Substitutions in a minibinder against an RNA pseudouridylate synthase

A phenylalanine on a strand is the landmark of this site on an RNA pseudouridylate synthase from Campylobacterota. The surrounding surface mixes nonpolar side chains with an aspartate and several arginines, and the binder is a 75-residue protein with three helices.

Target sequence: MKTDEKREKAYKLLAVQMGLSNSKAKELIDRGVVYVGNRKVAIARGELPVETKFRVLKLNEPRVIFENDEVLAIDKPAFLTSDEAASSFKGARLLHRLDRETSGVLLLSRSKSFHKRAEEAFRARAVYKVYTC

Starting binder: MTEEERRRASERVMQAAQMLAEILGLDEMEEPGRQLLDMLESGRLKVAYENGGTPEDFVARFLAVARAQIRRRQQ

The predicted pose of the binder on its target:
């Protein structure tokens, strides 16, 4: 019945609660790791009561397995998209993708020649599987 | 680092090494590429990693072999 309850955008409340910038708080909400109780906060700009208490899942950062001037291999944590995980590594291009919920190895290229070779290898594996089934 | 965390990290290195071996065509090579692939498949590379090797050292060998093969084929 209280229509006067004070409300604010979810990312702003999260930023205050966690001691984060507004930009970082939006990022966490957009990644789908912020909850109120058991309900995911889906909309960073959605309004919630100012007393809202947030629970944030632990989010590991992508870790470099190895790299050189041609290739980068990273360990993608769960709950990042492949694009989000790759965004920390400027000048590298994804060679393949994993689902957001999946952790695992992502390969990125750092040279055009390696990129072309890897694309050909991935394409050949897909064709091979079709013919051997 | 826990035993489980070490095992998982080792599995990630092995997965990355295997994907690179396939991209670089090491399974089509005789020596030394065939020997490195056999070490990977037999698990001996994983044991060496767990005994103090670094992920970069183990995978760099696969890249070095592939670069040497490409140079030989282009000469």
């Amino acid at each position: 019945m209280k229509t006067d309850e004070k409300r604010e955008k979810a990312y702003k409340l999260l930023a205050v609660q966690m001691g984060l910038s507004n930009s970082k708080a939006k990022e966490l909400i957009d990644r789908g790791v912020v909850y109120v109780g058991n309900r995911k906060v889906a909309i960073a700009r959605g309004e919630l009561p100012v007393e809202t208490k947030f629970r944030v899942l632990k989010l590991n950062e992508p870790r470099v397995i190895f790299e050189n001037d041609e290739v980068l291999a990273i360990d993608k944590p769960a709950f990042l998209t492949s694009d989000e995980a790759a965004s920390s590594f400027k000048g590298a291009r994804l060679l393949h993708r994993l689902d957001r919920e999946t952790s695992g190895v992502l390969l990125l290229s750092r040279s055009k020649s390696f990129h072309k070779r890897a694309e050909e290898a991935f394409r050949a594996r897909a064709v091979y599987k079709v013919y051997t089934c | 680092m826990t035993e489980e965390e070490r095992r998982r990290a080792s599995e990630r290195v092995m997965q990355a090494a295997q994907m690179l071996a396939e991209i670089l065509g090491l399974d089509e090579m005789e020596e030394p590429g065939r020997q490195l692939l056999d070490m990977l498949e037999s698990g001996r590379l994983k044991v060496a990693y767990e005994n103090g090797g670094t992920p970069e050292d183990f995978v760099a060998r696969f890249l070095a072999v592939a670069r040497a093969q490409i140079r030989r084929r282009q000469q």

Every structure and every effect on binding described here is computed, not measured.

At the start, the binder meets the target through its first helix. Its Arg12 and Glu22 form salt bridges with target Asp75 and Arg125, while its Ala16, Met19, Leu20 and Ile23 face a largely nonpolar surface that includes the landmark, target Phe66. Each candidate is made from the best design so far, called the template, and compared with it.

1. Could phenylalanine in place of Leu20 cost the binder some of its grip? Yes, the predicted grip loosens greatly. In the template, this first-helix leucine rests against target Phe66. The candidate cannot be placed reliably on the target, so its contacts are unknown, but a rigid ring may be a poor fit for the leucine's space.

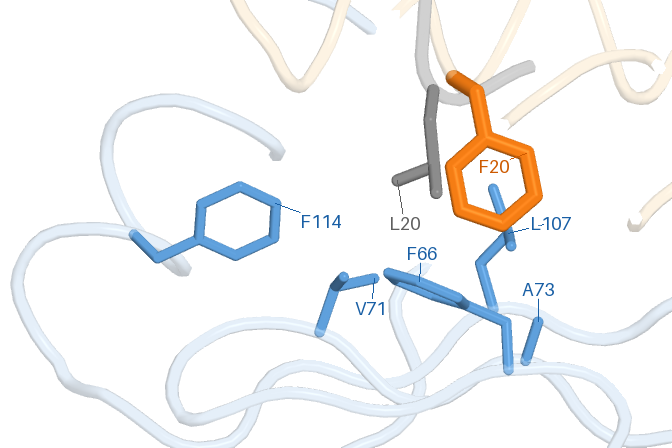
Phenylalanine (orange) in place of binder Leu20 (gray), with target Phe66, Val71, Leu107 and Phe114 in blue. Dashes in these pictures mark polar contacts in a single prediction; the discussion ignores those that don't recur across predictions.

2. Do isoleucine in place of Met19 and aspartate in place of Glu22 improve binding? No, they make predicted binding worse. The methionine lies against target His96, Val105 and Leu107, and the glutamate pairs with target Arg125. No dependable complex emerges for the candidate. Both new side chains are shorter and may lack reach, but their effects cannot be separated.

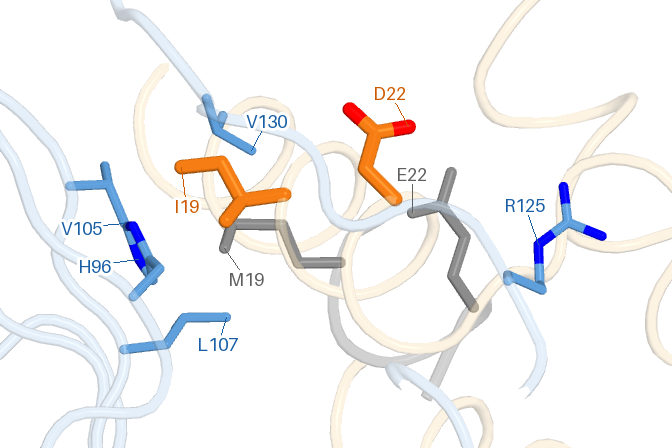
Isoleucine and aspartate in place of binder Met19 and Glu22, with target His96, Val105, Leu107 and Arg125.

3. With alanine in place of Leu20 and leucine in place of Ile23, does the binder hold on any differently? Yes, it is predicted to lose much of its hold. The original leucine touches target Phe66, and the isoleucine touches target Phe114 and Ala118. The new arrangement is uncertain; lost bulk, altered branching or both could be responsible.

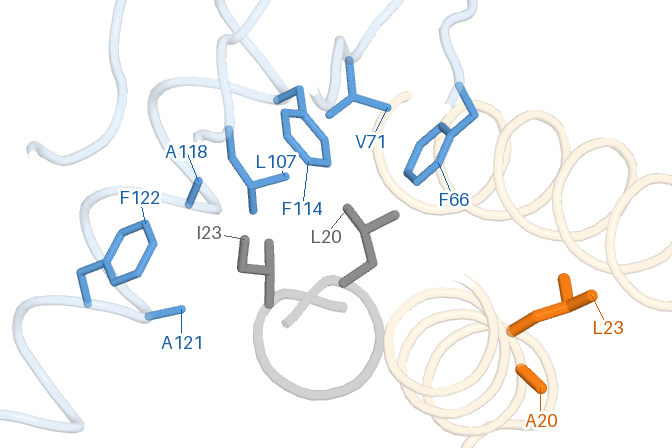
Alanine and leucine in place of binder Leu20 and Ile23, overlaid near target Phe66, Phe114 and Ala118.

4. Do serine in place of Ala16 and phenylalanine in place of Leu63 raise, lower or preserve binding? They lower predicted binding sharply. The alanine sits against target Ile65, Phe66 and Val105, while the leucine, on the third helix, has no lasting target contact. Burying a hydroxyl among nonpolar groups may be costly, but no trustworthy placement is found, and neither substitution is tested alone.

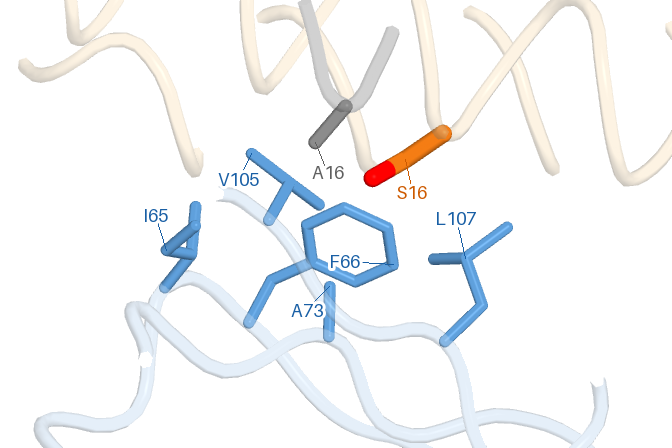
Serine in place of binder Ala16, overlaid near target Ile65, Phe66 and Val105.

5. Would leucine in place of Ala9, with tyrosine in place of Leu63, be a gain or a loss? A predicted gain, and this candidate becomes the template. Neither position touches the target steadily before or after. The binder shifts, its Gly53 backbone hydrogen-bonding to target Asn68 and its Phe58 meeting target Phe66, which binder Leu20 leaves. The benefit may be indirect, and neither substitution can claim it alone.

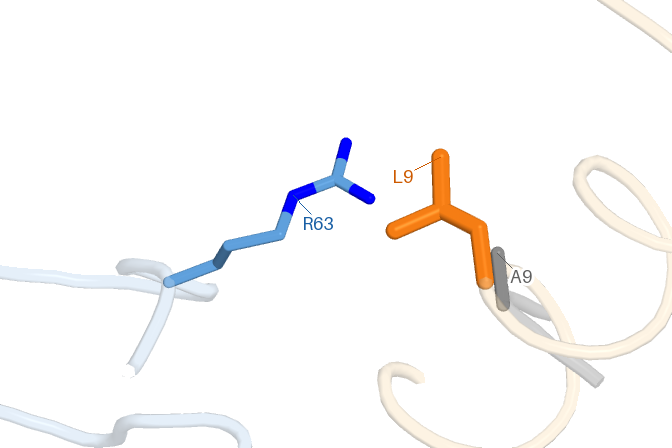
Leucine in place of binder Ala9, with target Arg63.

6. Is the candidate with histidine in place of Arg12 a stronger binder than the template? No, it is predicted to be weaker. The arginine forms a salt bridge with target Asp75, hydrogen-bonds to target Ser103 and lies along target Ile65, Gly104 and Val105. Histidine hydrogen-bonds to the aspartate but loses the salt bridge, the serine hydrogen bond and the isoleucine contact, probably because it is shorter and mostly uncharged.

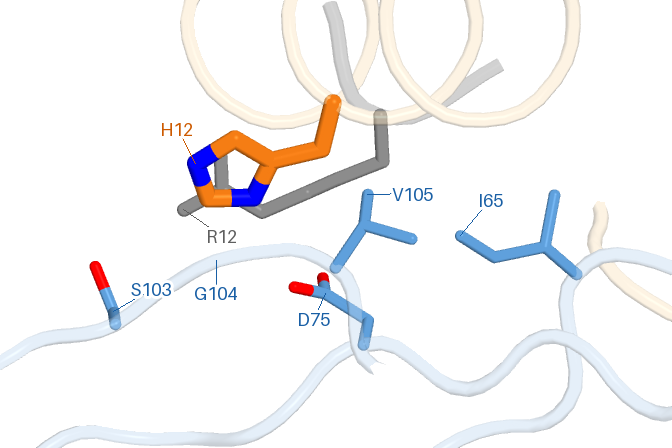
Histidine in place of binder Arg12, with target Ile65, Asp75 and Ser103.

7. Could leucine in place of Ala16 cost the binder some of its grip? No, the modelled grip tightens greatly, and the substitution is carried forward. The alanine touches only target Val105, whereas leucine reaches target Phe66 and Ala73, plausibly filling nonpolar space that a methyl group leaves empty. The binder shifts again: its Glu56 and Val59 replace its Phe58 against target Phe66, and its Gln15 hydrogen-bonds to the backbone of target Val105.

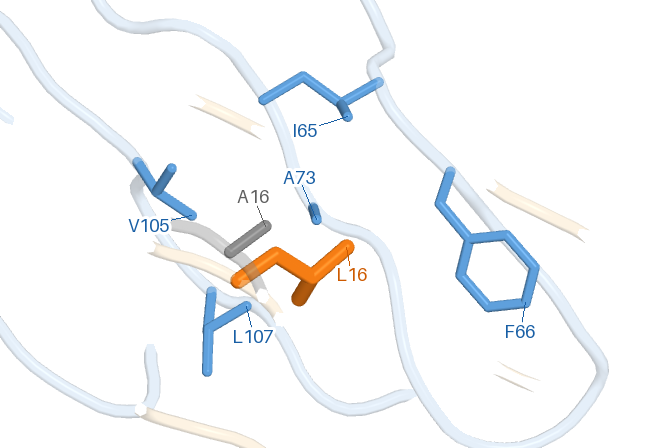
Leucine in place of binder Ala16, with target Phe66, Ala73 and Val105.

8. Do methionine in place of Arg12 and phenylalanine in place of Leu16 improve binding? No, computed binding is far worse. Methionine stays against target Ile65, Asp75 and Val105 but makes neither the salt bridge nor the hydrogen bond to target Ser103. Phenylalanine keeps the leucine's partners and adds target Val71 and Leu107. The lost polar bonds probably matter, and the ring may also crowd its neighbours.

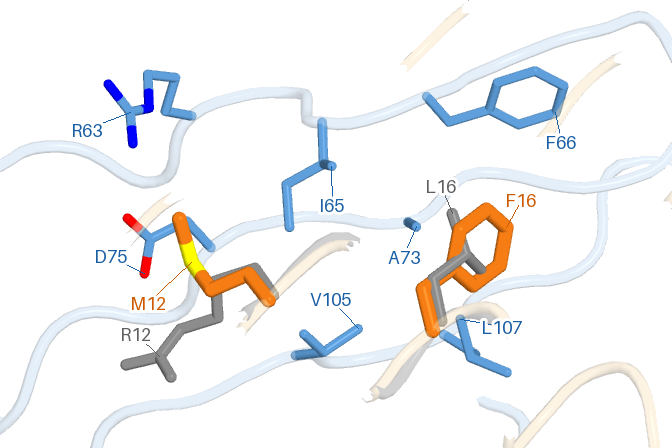
Methionine and phenylalanine in place of binder Arg12 and Leu16, with target Phe66, Ala73, Asp75 and Leu107.

9. If we put glutamate in place of Gln15, does the binder hold on any differently? Not really; the predicted hold is about the same, and the template stays. From the first helix, either side chain touches target Val105 and hydrogen-bonds to its backbone. Their shared shape and ability to accept a hydrogen bond seem to matter more than charge.

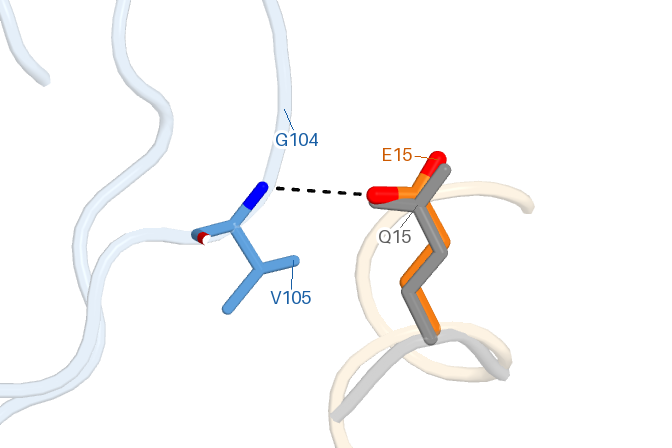
Glutamate in place of binder Gln15, with target Gly104 and Val105.

10. Does leucine in place of Arg12 raise, lower or preserve binding? It lowers predicted binding. Leucine still lies against target Ile65, Asp75, Gly104 and Val105, but cannot pair with the aspartate's charge or hydrogen-bond to target Ser103. Binder Gln15 also loses its hydrogen bond. Covering this patch appears insufficient without satisfying its polar groups.

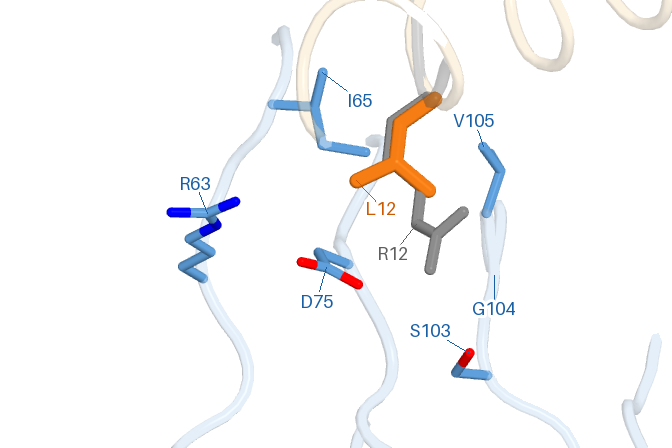
Leucine in place of binder Arg12, with target Ile65, Asp75, Ser103 and Val105.

11. Would arginine in place of Met19, with leucine in place of Tyr63, be a gain or a loss? A large predicted loss. In the template, the methionine nestles against target His96, Val105 and Leu107, and the tyrosine now hydrogen-bonds to target Glu70. The candidate's position on the target is unresolved. A charge in a largely nonpolar spot is a likely cause, though removing the tyrosine could contribute.

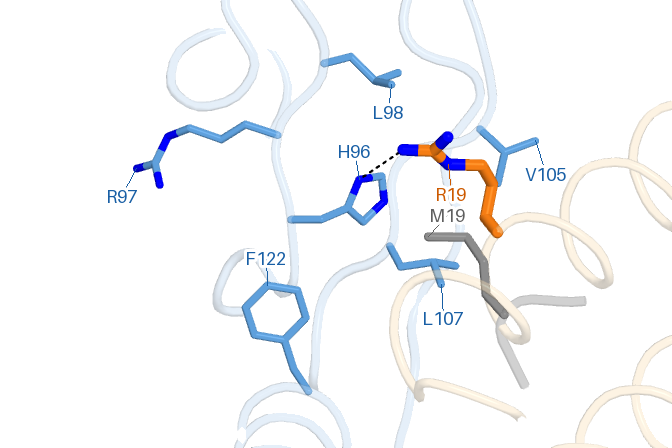
Arginine in place of binder Met19, with target His96, Val105 and Leu107.

12. Is the candidate with histidine in place of Arg12 and leucine in place of Val59 a stronger binder? No, it is modelled as far weaker. Histidine again trades the salt bridge with target Asp75 for a hydrogen bond. The third-helix leucine touches target Phe66 as valine does, but binder Leu16 loses that ring and binder Gln15 leaves target Val105. The drop exceeds that for histidine alone, although the templates differ.

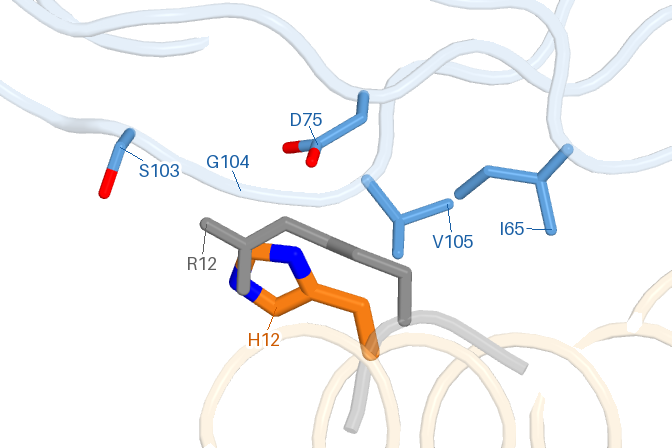
Histidine in place of binder Arg12, with target Asp75, Ser103, Gly104 and Val105.

13. Could alanine in place of Pro55 cost the binder some of its grip? No, the predicted grip stays much as before, and the template is kept. This third-helix proline only grazes target Ile65 and Phe66, and alanine makes no lasting contact. Binder Leu16 exchanges target Phe66 for target Ile65 and Val105, so gains and losses elsewhere may cancel.

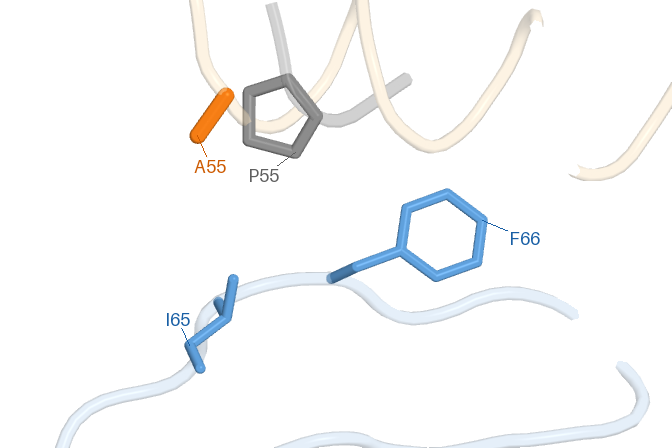
Alanine in place of binder Pro55, with target Ile65 and Phe66.

14. Does alanine in place of Ile23 improve binding? No, it makes predicted binding far worse. From the end of the first helix, isoleucine fits against target Phe114, Arg117, Ala118 and Phe122. Alanine retains only the target's Ala118 and Phe122, and contacts farther along the binder helix rearrange. This helical part of the target seems to need substantial nonpolar bulk.

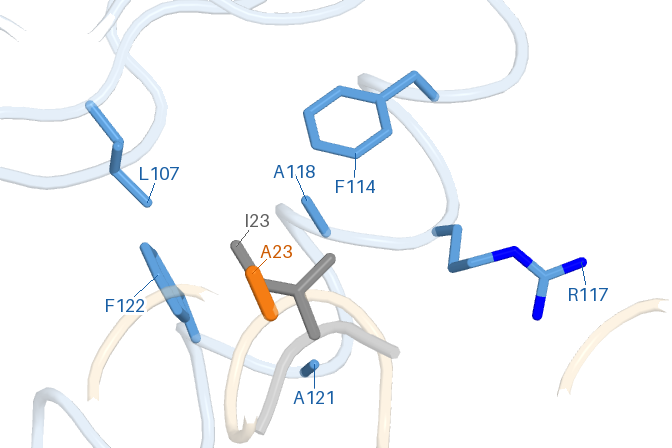
Alanine in place of binder Ile23, with target Phe114, Arg117, Ala118 and Phe122.

15. If we put glutamate in place of Leu26, does the binder hold on any differently? Yes, it is predicted to hold on better, and this becomes the template. Neither side chain at this second-helix position contacts the target steadily, so the effect appears indirect. Binder Glu28 gains a salt bridge with target Arg117, binder Leu9 meets target Arg63, and binder Gln35 takes over from binder Glu56 and Val59 against target Phe66.

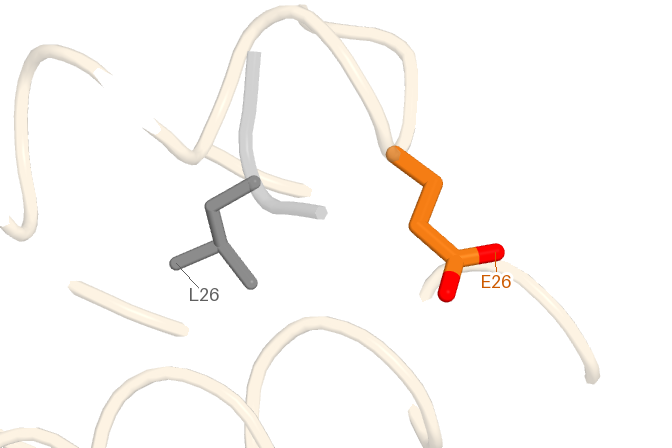
Glutamate in place of binder Leu26 in an overlay, with no target residue near enough to draw.

16. Does leucine in place of Tyr63 raise, lower or preserve binding? It roughly preserves predicted binding, and the template keeps its tyrosine. Neither residue has a lasting target contact here. This points toward the arginine as the trouble in candidate 11, although the tyrosine does make a hydrogen bond in that earlier template.

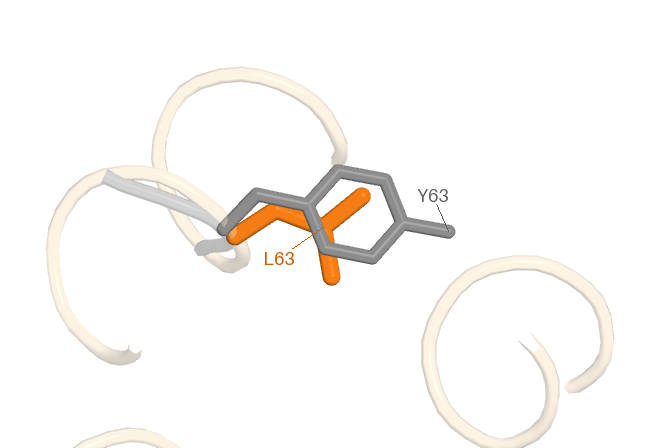
Leucine in place of binder Tyr63, with no target residue near enough to draw.

17. Would histidine in place of Arg73 be a gain or a loss? Neither, by prediction, so the template stands. The arginine, late in the third helix, touches target Arg125 despite their like charges. Histidine leaves that contact, while binder Leu24 meets target Phe114. Relief from repulsion may offset the lost packing.

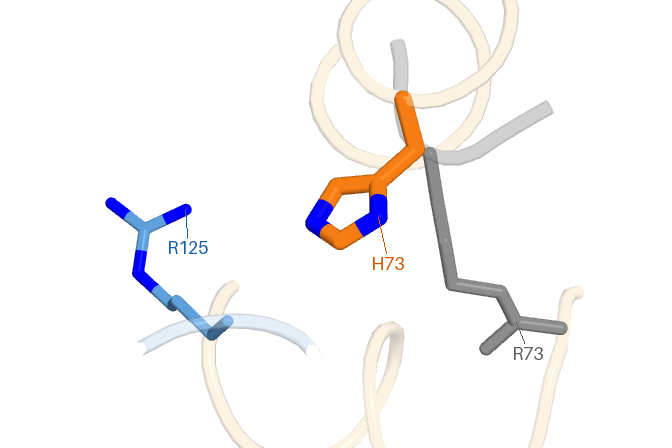
Histidine in place of binder Arg73, with target Arg125.

18. Is the candidate with lysine in place of Gln35 a stronger binder? No, it is computed to be about equivalent and is not carried forward. The second-helix glutamine lies against target Phe66 and Asn68 and hydrogen-bonds to the latter. Lysine keeps the packing without the bond, and a new hydrogen bond from binder Glu31 to the same asparagine may compensate.

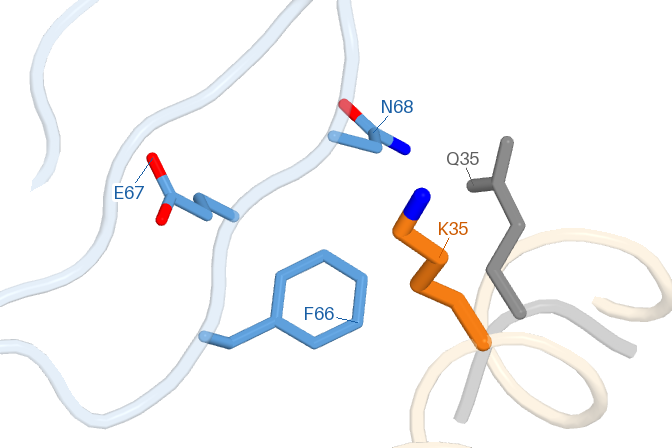
Lysine in place of binder Gln35, with target Phe66, Glu67 and Asn68.

19. Could alanine in place of Leu16, with tyrosine in place of Arg44, cost the binder some of its grip? Yes, the predicted grip loosens greatly. Alanine gives up target Phe66 and Ala73 for target Val105, and the binder shifts. Binder position 44, in a loop, has no stable target contact either way. The lost leucine is the likelier cause, given candidate 7, though the tyrosine is not tested alone.

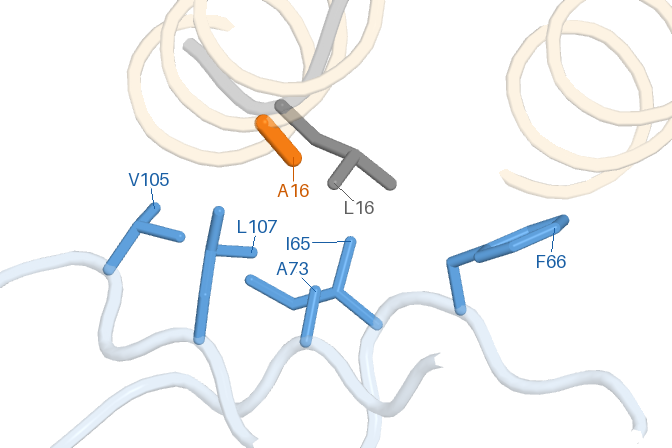
Alanine in place of binder Leu16, with target Phe66, Ala73 and Val105.

The best design overall is candidate 15, predicted to bind far better than the start. It carries leucine in place of both Ala9 and Ala16, glutamate in place of Leu26 and tyrosine in place of Leu63.

Final binder: MTEEERRRLSERVMQLAQMLAEILGEDEMEEPGRQLLDMLESGRLKVAYENGGTPEDFVARFYAVARAQIRRRQQ

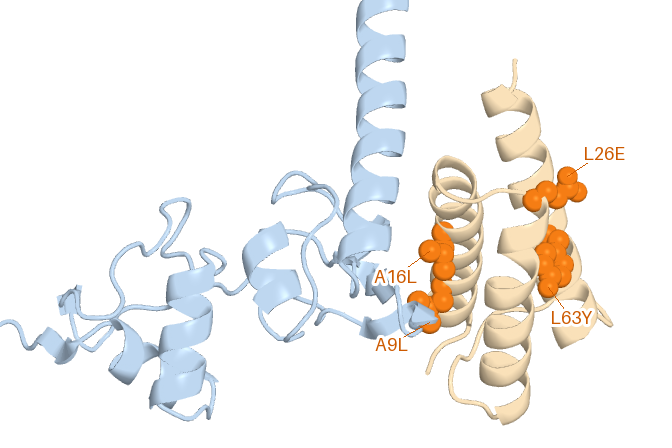
The final complex, with the target pale blue, the binder pale orange and side chains that differ from the start as orange spheres.

What does this target want from a binder? The predictions favor a helix that combines a charged anchor with a nonpolar face. Binder position 12 is best served by arginine, bonded to target Asp75 and Ser103. The face needs leucine at 16 against target Phe66 and Ala73, and a bulky residue such as isoleucine at 23 against target Phe114 and Phe122. Methionine at 19 appears suited to target His96, Val105 and Leu107, though it is only ever replaced alongside another residue.

Away from that face, the predictions favor glutamate over leucine at binder position 26 and tolerate the single substitutions tried at 15, 35, 55, 63 and 73. They argue against histidine or a nonpolar residue at 12, alanine at 16 or 23, phenylalanine at 20 and, less certainly, a positive charge at 19.